The target is glutaminyl-tRNA synthetase from Bacteroidota.

Target sequence: MKQLLLIFSLALAGTASAQQKVAPDSLRTVEAACGQCRFGLPGKGCDLAVRFGGKAYFVDGTSIDKHGDAHAADGFCKAVRQARVKGSVVDGRFKATHFEVLPAVKKS

Starting nanobody, numbered sequentially along the chain: EVQLVESGGGLVQPGRSLTLSCAASGFSSSPDFMGWYRQAPGKQRELVAAIYKDEIEYADSVKGRFTISRDNAKNSIYLQMNSLRPEDTALYYCAADDPSKGELYWGQGTQVTVSS

Computed backbone of the complex, before any changes:
């Protein structure tokens, strides 16, 4: 009587690193403005950026001029606005798939 | 006239709870956006929690501790703050839009202080 069972146990610890790939993102309320003018981002000009979590990112997928007159008193060159956005940070830029600017704050 | 009136702030010990209220009045239409923001001394204002139509959002720093709710008939929102920490100390502001006017309004704020 001989009983020899060789059991190969392959323990696969599949801890895939969380990638910065598209996850199901909810719409989020963030600050939006000219990145260079309002958020201290590098470079010249007035390019659309968002700020959340204490960090600012230039935006791809839309542009500052698509959201009204940037040079108006409530425009992105002059003011920080609230915006509803969807997207993800890729290579230090916010890749927007949705970008909706909330109303400007009423001046007194 | 449009008004946002916050209430319920105060001094509490760490680990305790507070409920903030924000009553909106004088709006021409019901808000699409109602939210709570906070600003601590020397820091930038940050969103804490918001309701946009049917969607609720929380800042990561308050998830699982704070709960936002809304009474649509009164155009009011509430913020239940549980397990308060010293870093929750701030002036808390209510904000809401009037969609018919295309304007966003802010309240005067209510102070929350969490200290031993």
């Amino acid at each position: 009587m001989k009983q020899l069972l060789l059991i190969f146990s392959l323990a696969l610890a599949g801890t895939a690193s969380a990638q910065q790939k598209v996850a199901p993102d909810s719409l989020r309320t963030v600050e939006a403005a000219c990145g260079q003018c309002r958020f201290g981002l590098p470079g010249k000009g007035c390019d659309l950026a968002v700020r959340f979590g204490g960090k600012a990112y230039f935006v791809d997928g839309t542009s500052i001029d698509k959201h009204g007159d940037a040079h108006a008193a409530d425009g992105f060159c002059k003011a920080v606005r609230q915006a509803r956005v969807k997207g993800s940070v890729v290579d230090g830029r916010f890749k927007a798939t949705h970008f909706e600017v909330l109303p400007a704050v009423k001046k007194s | 006239e449009v008004q946002l009136v916050e209430s319920g702030g105060g001094l509490v010990q760490p680990g305790r709870s507070l409920t903030l209220s924000c009553a909106a009045s004088g709006f021409s239409s019901s808000p699409d956006f109602m939210g709570w923001y906070r600003q601590a001394p020397g820091k930038q204002r940050e969103l804490v929690a918001a309701i946009y139509k049917d969607e609720i959002e929380y800042a990561d720093s308050v998830k699982g501790r704070f709960t936002i709710s809304r009474d649509n008939a009164k155009n009011s929102i509430y913020l239940q703050m549980n397990s308060l920490r010293p870093e929750d100390t701030a002036l808390y502001y209510c904000a809401a839009d009037d969609p018919s006017k295309g304007e966003l309004y802010w309240g005067q704020g209510t102070q929350v202080t969490v200290s031993s």

All structures and binding effects described here are computed predictions, and none has been measured.

The first mutant is Y52D/E55H, in CDR2. In the starting design, Y52 rests against target R84 and hydrogen-bonds to target E100, while E55 forms a salt bridge with R84. In silico, the mutant underperforms the start by a wide margin. No reliable pose emerges. An aspartate at 52 may give up ring packing and repel E100, but its effect cannot be separated from that of E55H.

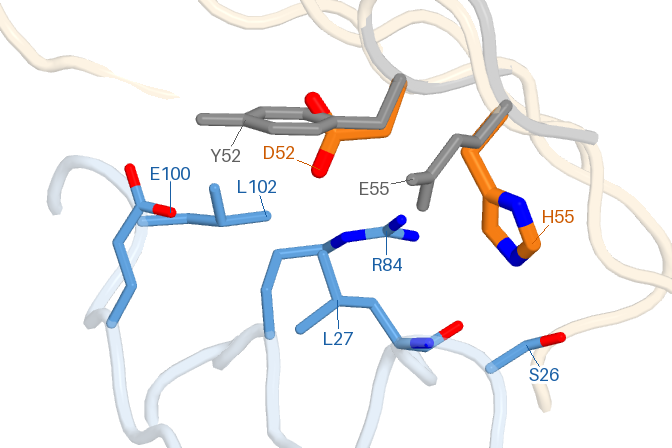
Y52D/E55H laid onto the earlier pose near target R84 and E100, with old side chains gray, new ones orange and target residues blue. Here and below, any dashes link polar atoms that lie close in one sampled model; the description keeps to bonds found in a majority of the models.

L104N/Y105F alters CDR3. Binder L104 lies against target P103 and V105 and makes backbone hydrogen bonds with target A104 and K106, while binder Y105 leans on K106. This pair underperforms heavily in silico, and its placement is uncertain. Polar asparagine probably suits the proline and valine poorly, though losing the tyrosine hydroxyl could also matter.

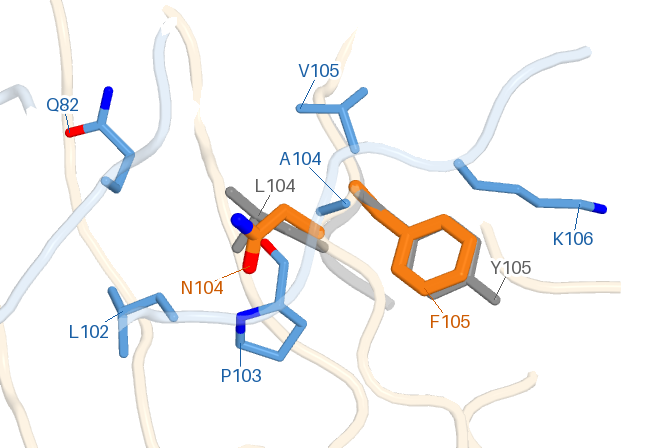
L104N/Y105F laid onto the earlier pose, beside target P103, V105 and K106.

L104F changes the same leucine, with its contacts to target P103 and V105, on its own. The mutant outperforms the start in silico and becomes the current lead. Phenylalanine keeps that packing and the backbone bonds and also reaches target Q82, suggesting that the larger hydrophobic side chain fills the site better. Elsewhere, binder Q44 trades its hydrogen bond to target R51 for a packing contact.

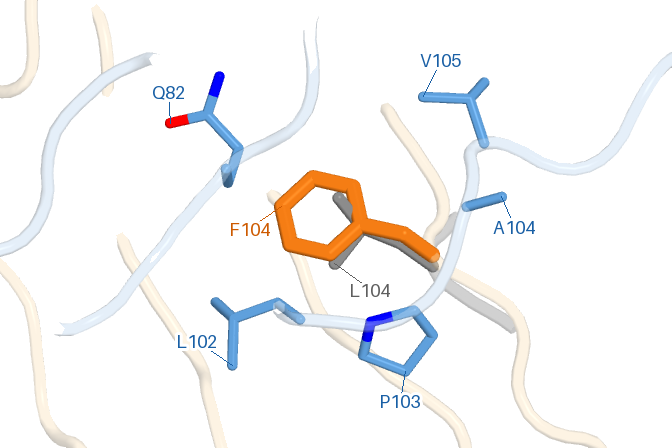
L104F with target Q82, P103 and V105.

Y52L/F104D replaces two rings, the tyrosine at target R84 and E100 and the phenylalanine at target Q82, P103 and V105. It underperforms the current lead severely in silico, with no dependable pose. A charge against proline and valine is a likely cost, and leucine cannot hydrogen-bond to E100, so either mutation could be responsible.

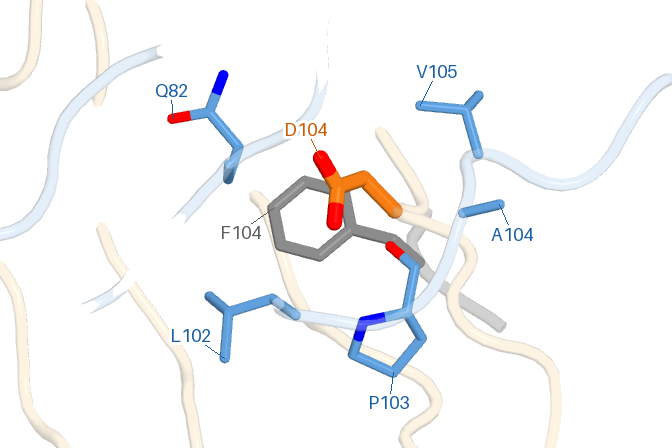
F104D laid onto the earlier pose, near target Q82, P103 and V105.

E55R reverses the charge of a glutamate paired with target R84. In silico the result is a large underperformance. The complex cannot be modelled with confidence, plausibly because the new arginine repels R84.

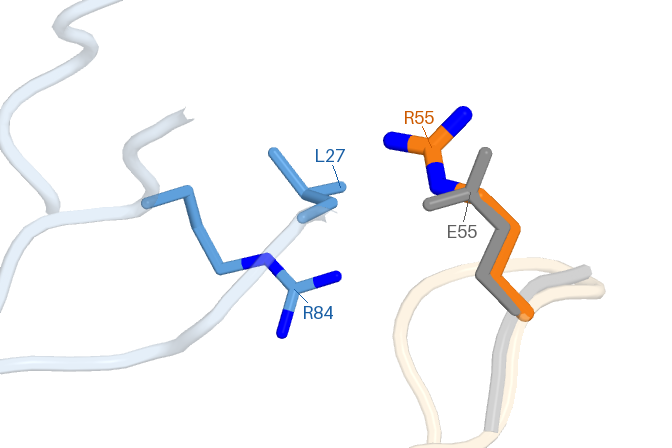
E55R laid onto the earlier pose, with target L27 and R84.

Y52W/G102S enlarges the ring beside target R84 and E100 and replaces a CDR3 glycine that only grazes target P103 and A104. The mutant roughly matches the current lead in silico and is not kept. W52 lies against target R84, E100 and L102 without the hydrogen bond, and S102 remains as marginal as the glycine. Added packing may offset the lost bond.

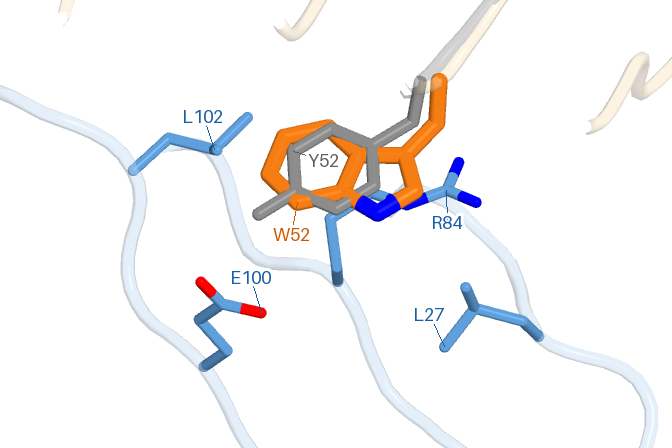
Y52W among target R84, E100 and L102.

E57V replaces a CDR2 glutamate that packs against target R28 and T29, hydrogen-bonds to both the backbone and side chain of T29, and forms a salt bridge with target R84. Valine underperforms by far in silico and yields no trustworthy pose. The likely reason is that its side chain can supply none of those polar interactions.

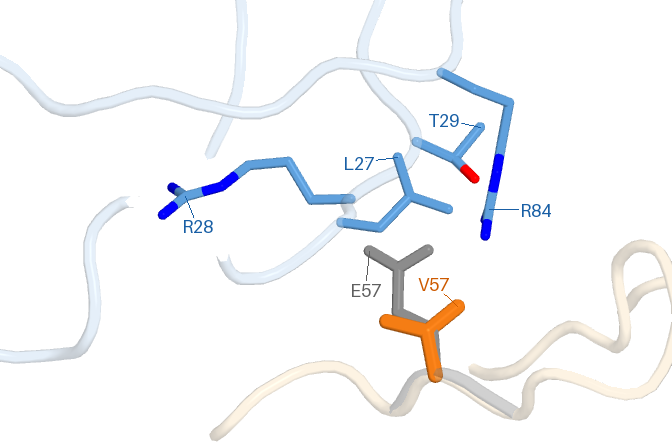
E57V laid onto the earlier pose, beside target R28, T29 and R84.

E57K/D97Y changes that glutamate again, along with a CDR3 aspartate resting on target P103. In silico, this mutant greatly underperforms the current lead, and its contacts cannot be assigned. Lysine would face R84 with a like charge, which may be enough to explain the drop, but the role of Y97 is unresolved.

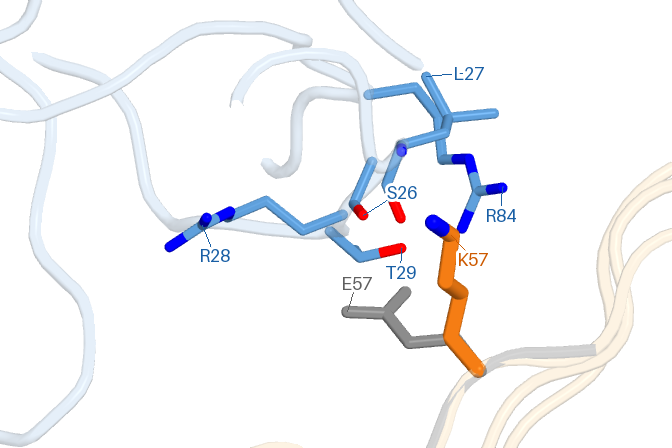
E57K laid onto the earlier pose, near target R28, T29 and R84.

F33L/Y105W shrinks the CDR1 residue that sits on target T29 and L102 and enlarges the ring next to target K106. Together they underperform sharply in silico. Without a credible pose, lost packing at 33 and a poor fit at 105 both remain possible causes.

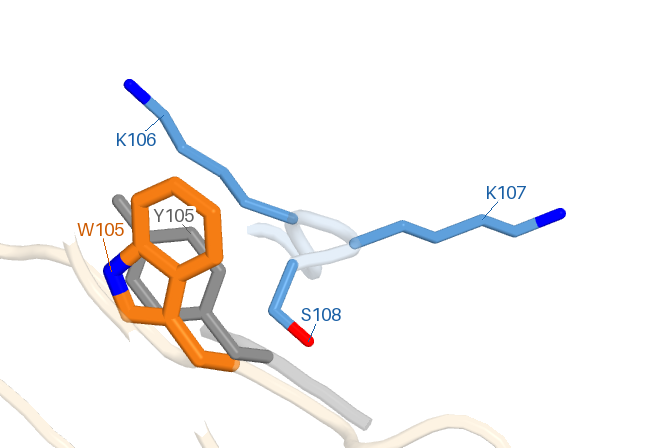
Y105W with target K106, K107 and S108.

F33V alone puts a small, branched side chain in place of the ring on target T29 and L102. It underperforms drastically in silico, leaving the binding mode uncertain. Since valine is also hydrophobic, the position seems to need the reach or flat face of phenylalanine.

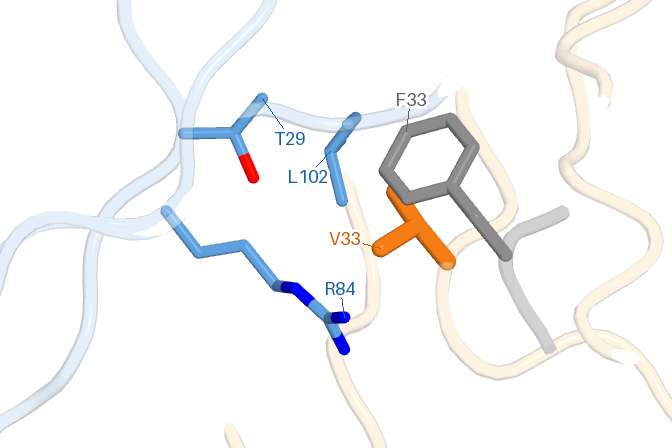
F33V beside target T29, R84 and L102.

D54E/E55W changes two CDR2 neighbors, of which D54 has no steady target contact and E55 pairs with target R84. In silico the mutant outperforms the current lead, and both mutations are carried forward. W55 gives up the salt bridge and lies against target K21, A23, P24 and L27. Backbone hydrogen bonds now join binder E54 to target K21, and binder I56 to target K21 and A23. The broad indole may hold this target loop alongside CDR2, although this mutant alone cannot divide the credit.

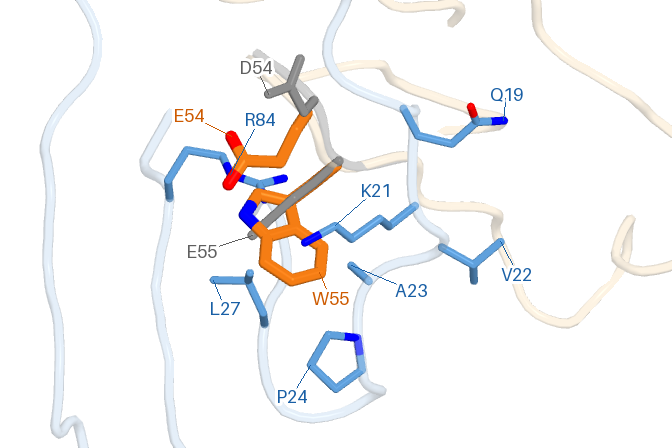
D54E/E55W with the old binder laid onto the new pose, near target K21, A23, P24 and L27.

E54D/D97N shortens the residue whose backbone bonds to target K21 and neutralizes the aspartate on target P103. The pair underperforms steeply in silico, with no reliable pose. The earlier contacts do not explain so large an effect from two conservative mutations, and neither can be singled out.

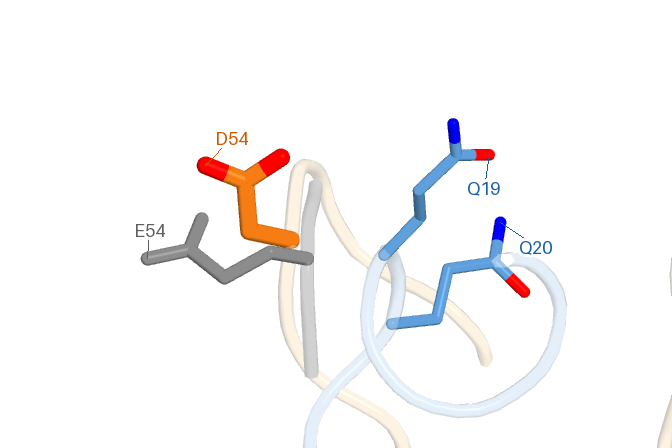
E54D with target Q19 and Q20.

G102N adds a side chain where glycine just brushes target P103 and A104. Outperforming in silico, this mutant takes over as the current lead. Asparagine packs against P103, perhaps closing a gap that glycine and serine are too short to span.

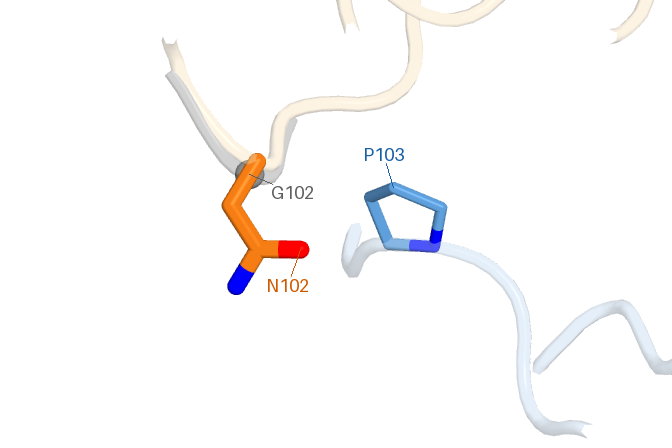
G102N beside target P103.

F33Q exchanges the ring on target T29 and L102 for a flexible amide. The mutant underperforms by a large margin in silico and cannot be placed with confidence. As with valine, the loss of broad aromatic packing is the probable cause.

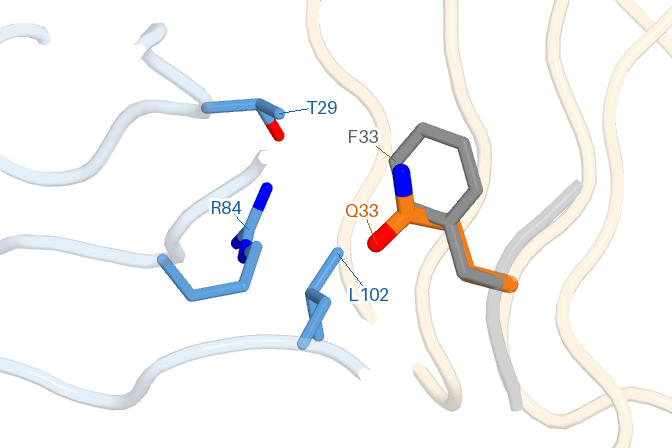
F33Q laid onto the earlier pose, with target T29, R84 and L102.

N102D gives a negative charge to the residue touching target P103. In silico it performs on a par with the current lead, which keeps its asparagine. Aspartate makes the same contact, so size appears to count for more than charge here.

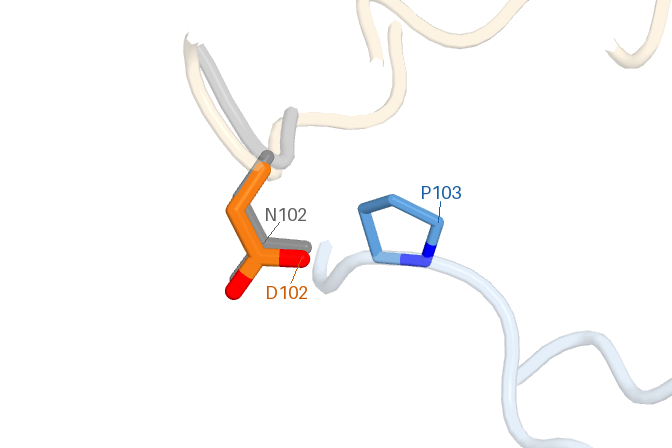
N102D beside target P103.

W55E restores the original glutamate in place of the tryptophan on target K21, A23, P24 and L27. The reversion underperforms in silico. The salt bridge to target R84 returns, but binder I51 and K53 lose their contacts with target Q20, and binder E54 loses its backbone bond to K21. Because E54 is retained, this comparison isolates a benefit of W55, which probably comes from securing the target loop.

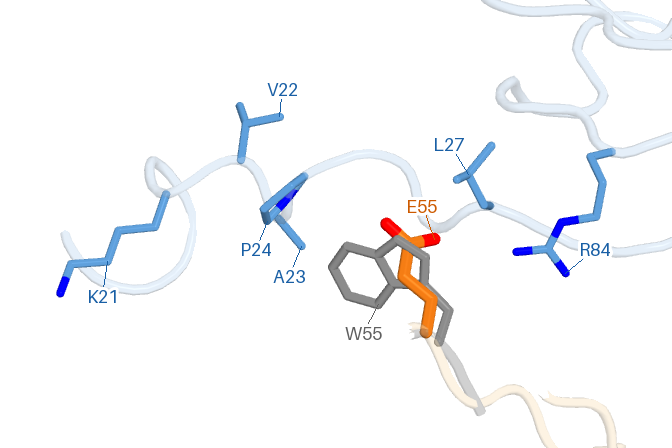
W55E with target K21, A23, P24, L27 and R84.

Y105R replaces the tyrosine lying against target K106. In silico, arginine underperforms the current lead severely and gives no dependable pose. It likely exchanges favorable ring packing for repulsion between positive charges.

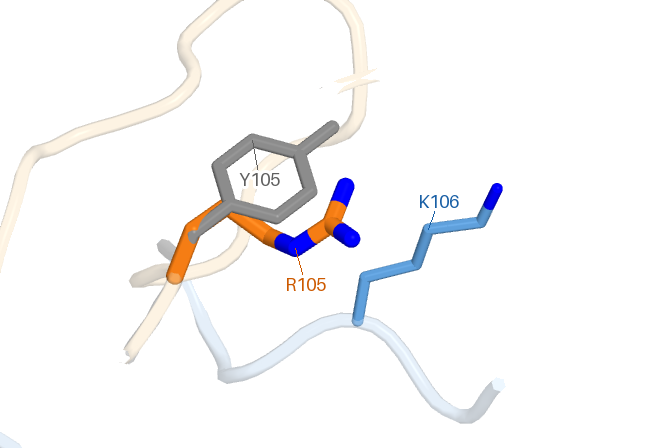
Y105R laid onto the earlier pose, beside target K106.

The best design overall carries D54E/E55W/G102N/L104F. It far outperforms the start in silico, and its interface is predicted with confidence.

Final sequence: EVQLVESGGGLVQPGRSLTLSCAASGFSSSPDFMGWYRQAPGKQRELVAAIYKEWIEYADSVKGRFTISRDNAKNSIYLQMNSLRPEDTALYYCAADDPSKNEFYWGQGTQVTVSS

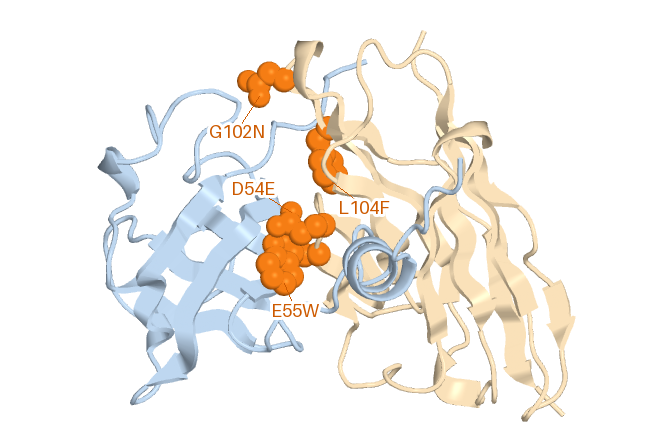
The final complex, with the target pale blue, the binder pale orange and the side chains that differ from the start as orange spheres.

Against this target, the predictions favor aromatic side chains at several binder positions: F33 on target T29 and L102, W55 on the target segment from K21 to L27, F104 on target Q82, P103 and V105, and Y105 on target K106. They also favor glutamate at binder position 57, linking target T29 and R84, and backbone pairing of CDR2 and CDR3 with the target's loops. Binder position 52 appears to accept tyrosine or tryptophan, while at 102 either asparagine or aspartate reaches target P103.

The predictions disfavor positive charge facing target R84 or K106, smaller or polar replacements for binder F33, and loss of the binder's carboxylate at 57. Polar residues at 104, nonaromatic residues at 52 and changes to D97 also look risky, although that evidence comes only from double mutants.